Client: My target is a PAS domain-containing protein from Rhizobium: MSLTQSGSADIGSAADLAEAGVFTWDLGTDTVYADTTLAALFGFDAEVAQSGQPIIHFLDRIDAVDKPRIAQAIHEAIVTGAAYQQDYDILRPDGTRASVSAFGRCFRDAAGTPSHYAGIVCPKADERAPQDSLFWHCLQAYHLARQCGQWDMVRHLELALREFGHPLRATEAMH
The starting design is a 68-residue minibinder: SEEEYFEAFDWFKEEFKEDEELGEGVEYYKDYLEEIREEGDPEAVRIFGNFLLMILRIRLRRYRQRRQ

The two are predicted to dock like this:
């Protein structure tokens, strides 16, 4: 994953972004394959998450206030082919919580039938550090600007992200 | 209506009758939506009903492709 022309040792003290989890959802079998980072975010055993689980297992870990909105957003992303971005809270079985920002899109086969849905889930910055929270919000705005094709805004947001002293993940754009 | 979702699930169960795994998946979705209905939120039933039916339509399309 890459945002711009930079690497990351520390997402401007927003260590949560460095802990992004990756998944692929095979729509034909309704099986979500998640890496170990994503498994930890949702509180799943890593071996179970890597072997695959239905989408409902993941939705059940989303805070009840967010669940319907997220299900609807995924539905719309699959039907329309549009890029998906949503924020929500995860409630792990041990009672802990993770606030995340999730991104994804649906892929189709040659016949136009949805085949896979792939994405990432990024922990959000800790609100107790306002500078880190500001960085996180600028990063989300950058993603949205790219989705909207607002390339002048993308350029300005890249400059703004540099003001935090964080390496731009040009790997998000350089890879 | 809410009953239309469950009627659709039953239709999918019949379409998948020769594939035990697919049939079990339909029952799992049916049970899941029933739990949501018991919580008494009609909007959630509509949203999750549409979501689960979308998945089943995709799975049916691929199922039929395999059998052709």
């Amino acid at each position: 994953m890459s945002l711009t022309q930079s690497g990351s040792a520390d997402i401007g003290s927003a260590a949560d972004l460095a802990e992004a989890g990756v998944f692929t959802w095979d729509l034909g079998t309704d099986t979500v394959y998640a890496d170990t980072t994503l498994a930890a975010l949702f509180g799943f055993d890593a071996e179970v998450a890597q072997s695959g689980q239905p989408i409902i297992h993941f939705l059940d870990r989303i805070d009840a206030v967010d669940k319907p909105r997220i299900a609807q957003a995924i539905h719309e992303a699959i039907v329309t082919g549009a890029a998906y971005q949503q924020d929500y809270d995860i409630l792990r079985p041990d009672g802990t919580r993770a606030s995340v920002s999730a991104f994804g899109r649906c892929f189709r086969d040659a016949a136009g039938t949805p085949s896979h849905y792939a994405g990432i889930v990024c922990p959000k910055a800790d609100e107790r550090a306002p500078q880190d929270s500001l960085f996180w919000h600028c990063l989300q705005a950058y993603h949205l600007a790219r989705q909207c094709g607002q390339w002048d805004m993308v350029r300005h947001l890249e400059l703004a992200l540099r003001e935090f002293g964080h390496p731009l993940r040009a790997t998000e754009a350089m890879h | 209506s809410e009953e239309e979702y469950f009627e659709a699930f039953d239709w999918f169960k019949e379409e998948f009758k020769e594939d035990e795994e697919l049939g079990e998946g339909v029952e799992y979705y049916k049970d899941y939506l029933e739990e949501i209905r018991e919580e008494g939120d009609p909007e959630a039933v509509r949203i999750f009903g549409n979501f689960l039916l979308m998945i089943l339509r995709i799975r049916l399309r691929r199922y039929r492709q395999r059998r052709q």
Where do they meet?

Consultant: Mostly along the binder's third helix. Its F51 sits among target W25, I55, L59, A71, I74 and H75, a largely hydrophobic patch, while its R59, R61 and R62 reach target loops. From the binder's second helix, Y28, Y29 and Y32 gather around target I56. All structures and binding outcomes here are computed, not measured.

Client: Call the best design at each step the incumbent. What would you expect the mutation R61K to do to binding strength, if anything?

Consultant: Probably nothing, by the prediction. Binder R61 rests against target T113 and hydrogen-bonds to it. Lysine keeps the contact without the bond, suggesting that this bond adds little. The starting design remains the incumbent.

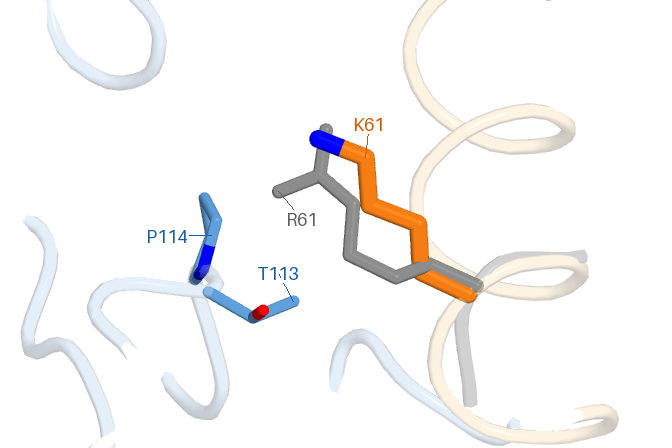
R61K beside target T113 and P114, with the old side chain gray, the new one orange and target residues blue. In every panel, a dashed line is a polar contact in that particular model; the description keeps to bonds found in a majority of the models.

Client: Do I47H and R59I together disrupt association with the target?

Consultant: Yes, predicted association is severely disrupted, so both are dropped. Binder I47 lies against target P68 and Q72, and binder R59 hydrogen-bonds to the backbone of target G28. Histidine is more polar than isoleucine, and an isoleucine side chain cannot replace arginine's bond. Either could matter, but the variant has no reliable placement to inspect.

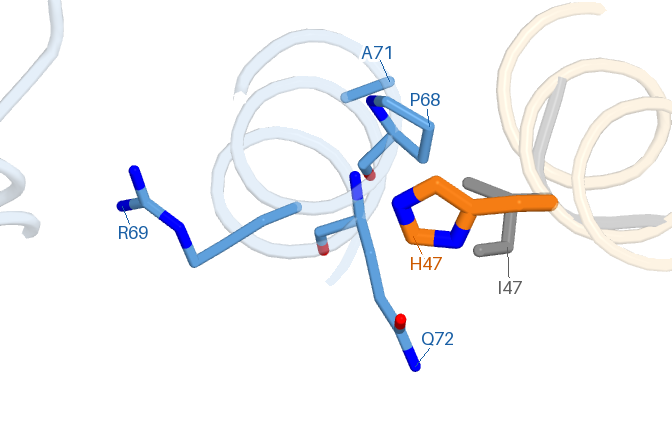
I47H laid onto the earlier design's pose, near target P68, R69, A71 and Q72.

Client: Does Y29S with I47Y hurt binding?

Consultant: Yes, it is predicted to hurt, and the incumbent stays. Binder Y29 hydrogen-bonds to target D30 and touches target I56. Serine may be too short for either, while tyrosine at 47 may crowd target P68 and Q72. How this variant sits is uncertain, so neither idea is confirmed.

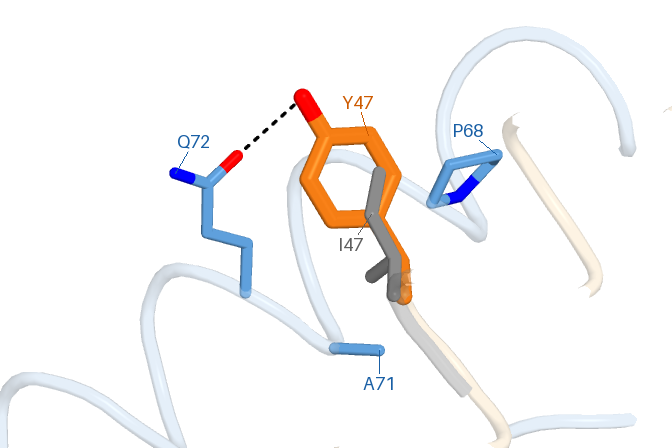
I47Y with target P68, A71 and Q72.

Client: Assess whether the Y29L and R61Q variant is likely to gain or lose affinity.

Consultant: Likely neither; predicted affinity holds, and the pair is not adopted. Leucine keeps the contact with target I56 but loses the bond to target D30, while glutamine preserves the bond to target T113. Elsewhere, binder Y32 gains packing against target D60, and binder R62 trades target D109 and S115 for G28. Hydrophobic contact may be enough at binder position 29.

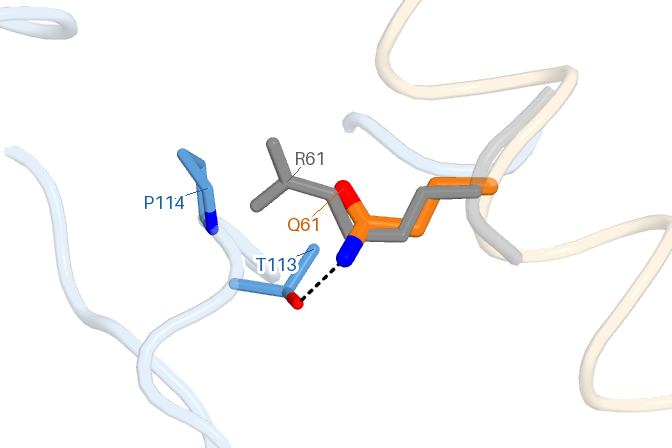
R61Q with target T113 and P114.

Client: What should I expect from I55V in the binder?

Consultant: Probably weaker binding, the prediction says, so isoleucine stays. It nestles against target W25 and D30. Valine is similar but one carbon smaller, which suggests that reach matters here, although the variant's geometry is unresolved.

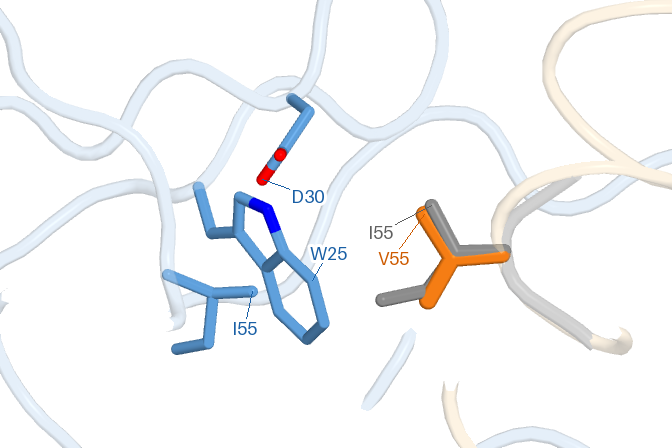
Binder mutation I55V with target W25, D30 and I55.

Client: Do L52F and M54F disrupt association?

Consultant: Yes, modelled association suffers, and the pair is set aside. Binder L52 touches target I56, while binder M54 lies along target H75 and I78. A rigid ring may fit poorly where a flexible chain sits, but without a dependable structure I cannot blame either mutation.

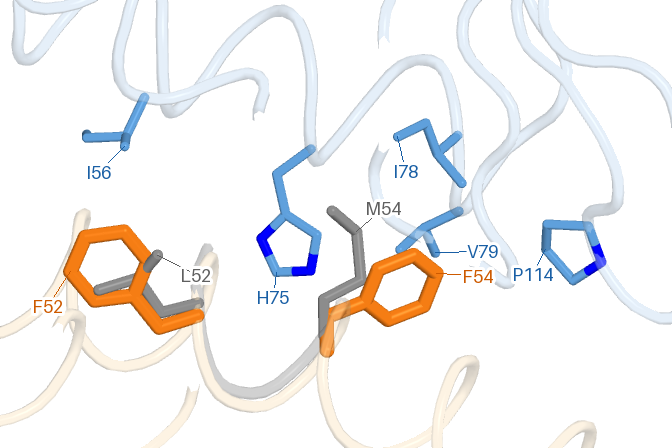
M54F and L52F with target I56, H75, I78 and V79.

Client: Does A44V with R62E hurt binding?

Consultant: No, it is predicted to help, and this becomes the incumbent. In the third helix, binder A44 has no steady contact, whereas valine reaches target P68. Glutamate at 62 gives up arginine's salt bridge to target D109 and contact with target S115, touching target G28 instead. Binder Y32 also gains packing against target D60. The new hydrophobic contact with proline is a plausible cause, but A44V is not tested alone.

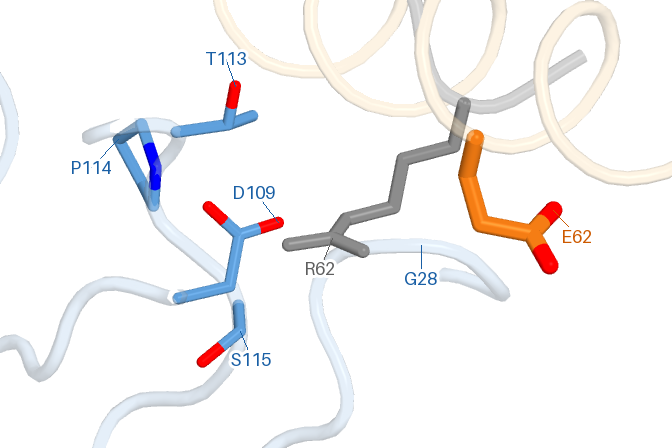
R62E with target G28, D109, T113 and S115.

Client: Is that incumbent likely to gain or lose affinity with D31N and R61K?

Consultant: Likely neither; computed affinity is about level, so neither is kept. Binder position 31, in the second helix, makes no lasting target contact as aspartate or asparagine. Lysine at 61 here retains both the packing and the hydrogen bond with target T113, so little changes.

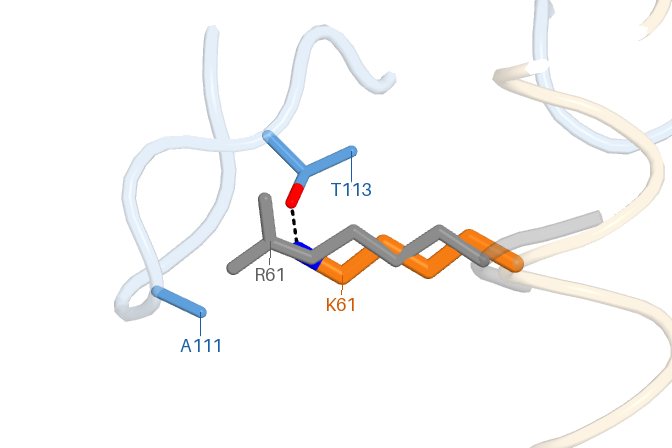
R61K with target A111 and T113.

Client: What would you expect R59E to do to binding strength?

Consultant: I would expect it to weaken greatly, so arginine stays. In the incumbent, binder R59 hydrogen-bonds to the backbone of target G28 and T29 and leans on target T29 and D30. Glutamate cannot donate those bonds and would bring negative charge near that aspartate. This may be why the variant finds no convincing position.

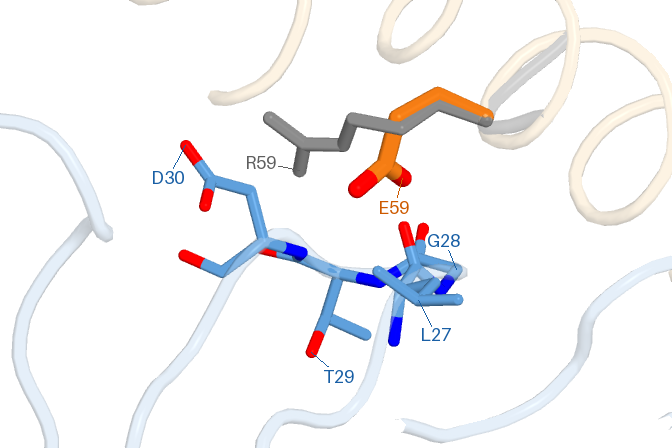
R59E laid onto the earlier design's pose, near target L27, G28, T29 and D30.

Client: Do Y32K and F51L disrupt association?

Consultant: Yes, badly in the prediction, and both are discarded. Binder Y32 touches target I56 and hydrogen-bonds to target D60, while binder F51 fills the patch between target W25 and the helix bearing A71, I74 and H75. Leucine may underfill that space, though the uncertain structure and the second mutation leave this unproven.

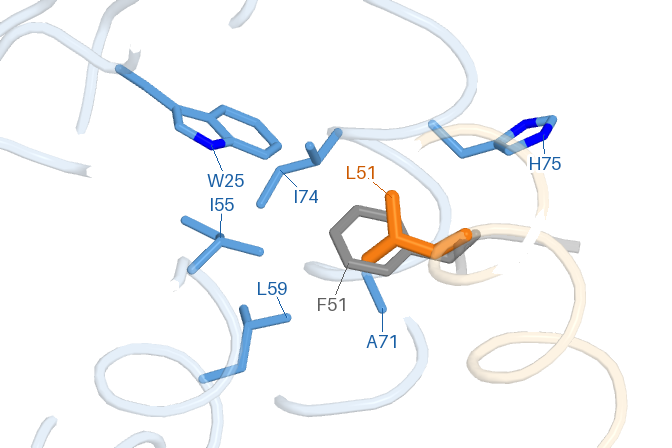
F51L with target W25, I55, L59, A71, I74 and H75.

Client: Does L52M with R59Y hurt binding?

Consultant: Yes, predicted binding falls sharply, and the incumbent stands. Methionine could in principle keep leucine's hydrophobic contact with target I56, whereas tyrosine seems unlikely to reproduce arginine's bonds to the target's G28 and T29 backbone. That is only chemical reasoning, since the variant cannot be placed with confidence.

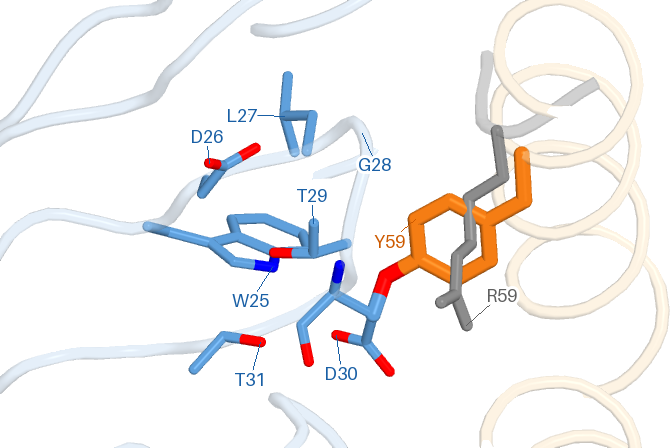
R59Y with target W25, L27, G28, T29 and D30.

Client: Assess Y32K alone: is affinity gained or lost?

Consultant: Likely lost, by the prediction, so tyrosine stays. Lysine still touches target I56 and swaps the hydrogen bond and packing at target D60 for a salt bridge. Apparently a charge pair does not make up for the broad ring. The loss is milder than with F51L included, suggesting that F51L does harm of its own.

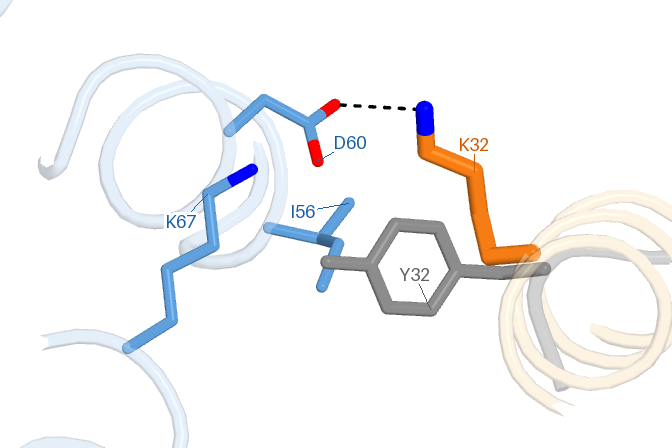
Y32K with target I56, D60 and K67.

Client: What would Y32E with I55M do to binding?

Consultant: Probably weaken it a great deal, as modelled; neither carries forward. Glutamate would put an acid beside target D60, where tyrosine makes a hydrogen bond. Methionine would change the branched shape resting on target W25 and D30. No trustworthy arrangement emerges to separate these effects.

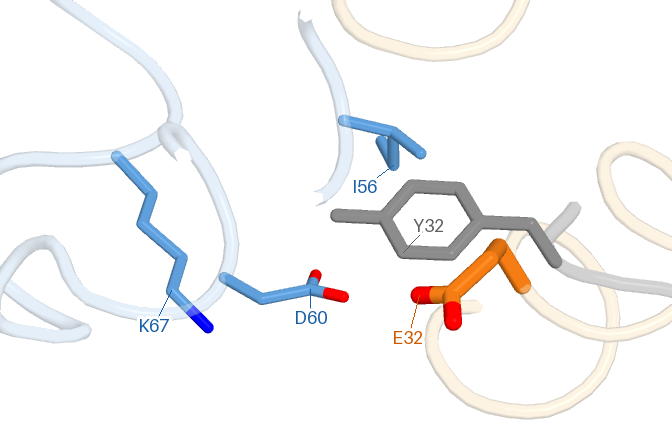
Y32E with target I56, D60 and K67.

Client: Does R59Y by itself disrupt association?

Consultant: Yes, predicted association is severely disrupted even without L52M, so R59 remains. The bound geometry is again unclear. Isoleucine, glutamate and tyrosine all lack arginine's long, positively charged hydrogen-bond donor, which seems to suit the target's G28 and T29 backbone and acidic D30.

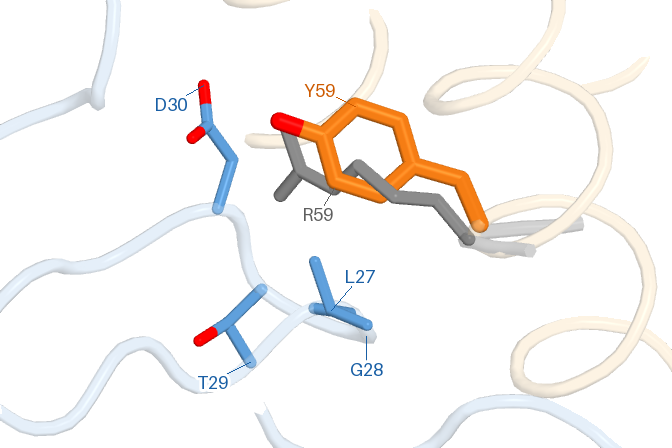
R59Y with target L27, G28, T29 and D30.

Client: Does Y29A hurt binding?

Consultant: Yes, it hurts computed binding and is not kept. Alanine loses tyrosine's bond to target D30 and contact with target I56, and binder R59 loses its bond to target G28. Since leucine is tolerated alongside R61Q, the missing bulk may matter more than the missing hydroxyl.

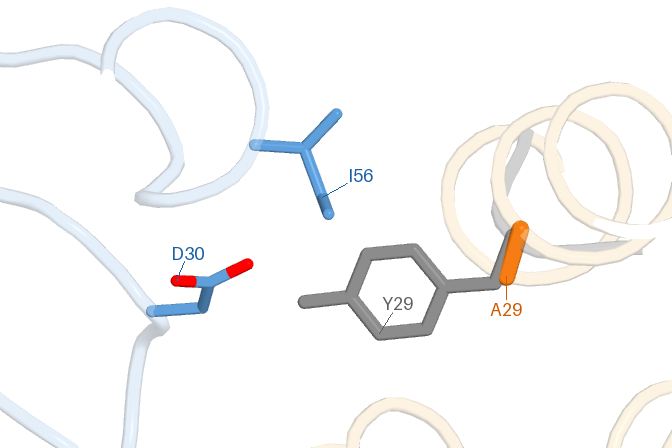
Y29A with target D30 and I56.

Client: Is the Y29M and R46K variant likely to gain or lose affinity?

Consultant: It is predicted to lose a great deal, leaving the incumbent in place. Binder Y29 engages target D30 and I56, while binder R46, in the third helix, only grazes target Q72. The variant has no reliable placement, and those contacts don't explain so large a loss. It does caution against assuming that any hydrophobic residue serves at 29.

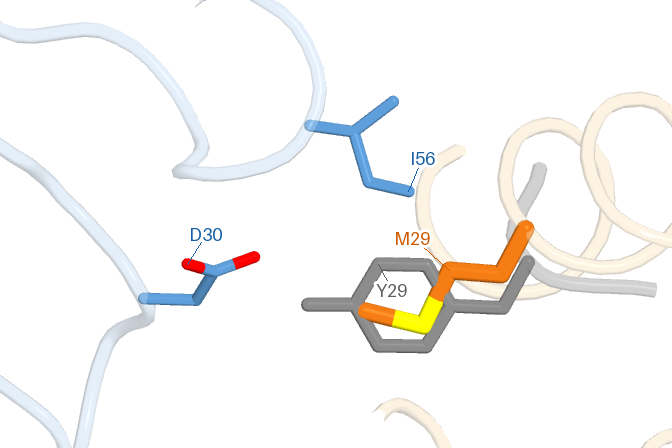
Y29M with target D30 and I56.

Client: What would you expect from L52F with E62R?

Consultant: Probably stronger binding; the prediction makes this the new incumbent. Phenylalanine keeps leucine's contact with target I56, using a larger surface. The restored arginine still touches target G28 and regains target S115 and the salt bridge to target D109. Either mutation could supply the gain. The earlier loss with L52F and M54F now points toward M54F or that combination, though the background differs.

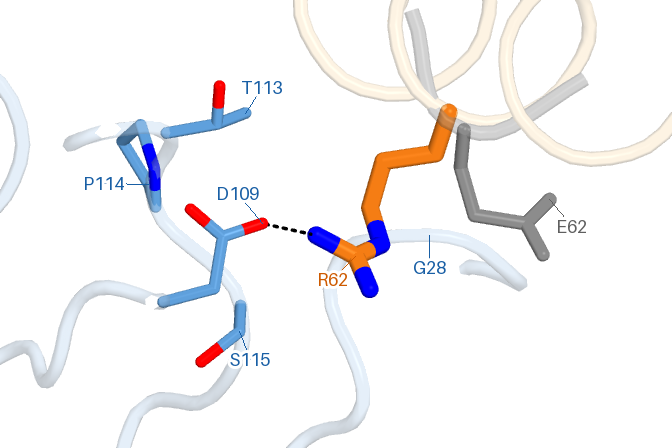
E62R with target G28, D109, T113 and S115.

Client: Does Y28L disrupt association?

Consultant: No, predicted association is promoted, and the mutation is kept. In the incumbent, binder Y28 touches only target I56, whereas leucine meets target P54 too. Binder Y29 gains packing against target I56, while binder Y32 loses its hydrogen bond to target D60 and binder I47 loses contact with target A71. The smaller side chain may let the second helix settle more snugly.

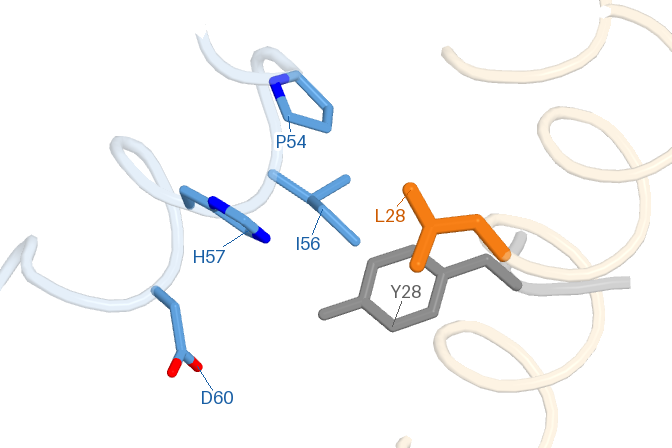
Y28L with target P54, I56, H57 and D60.

Client: Which design is best overall?

Consultant: This incumbent, carrying Y28L, A44V and L52F, with R62 restored. It is predicted to bind far better than the start, and its interface is modelled with confidence: SEEEYFEAFDWFKEEFKEDEELGEGVELYKDYLEEIREEGDPEVVRIFGNFFLMILRIRLRRYRQRRQ

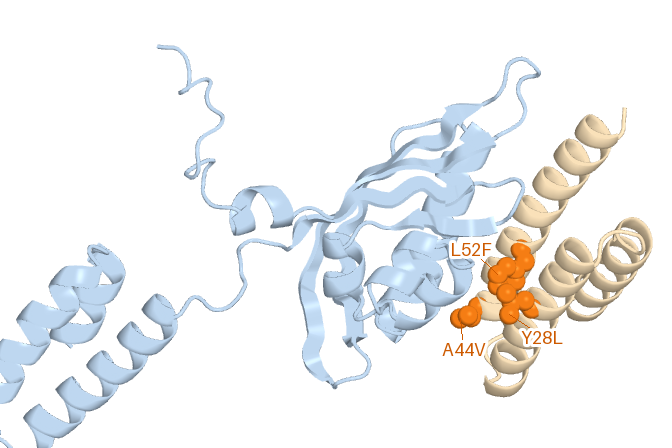
The whole final complex, with the target pale blue, the binder pale orange and side chains that differ from the start as orange spheres.

Client: So what does this target want from a binder?

Consultant: The predictions favor a hydrophobic helical face with arginines at one end. They favor an aromatic ring at binder 51, in the patch around target W25 and I74, and isoleucine at binder 55 against target W25. Arginine at binder 59 is the clearest preference, bonding to the target's G28 and T29 backbone; every variant replacing it fares far worse.

Around target I56, they favor binder L28, Y29, Y32 and F52, where packing seems to count for more than individual hydrogen bonds. The favored design also sets binder V44 and I47 against target P68, binder M54 against target H75 and I78, and binder R62 beside target D109. Those choices, like F52, are never tested singly. Binder position 61 is permissive, accepting lysine or glutamine.

The predictions disfavor shrinking binder 29 to alanine or binder 55 to valine, putting a charge at binder 32, and placing acids beside target D30 or D60. Paired mutations also counsel caution with leucine at binder 51, methionine at binder 29 or 55, and rings at binder 47 or 54.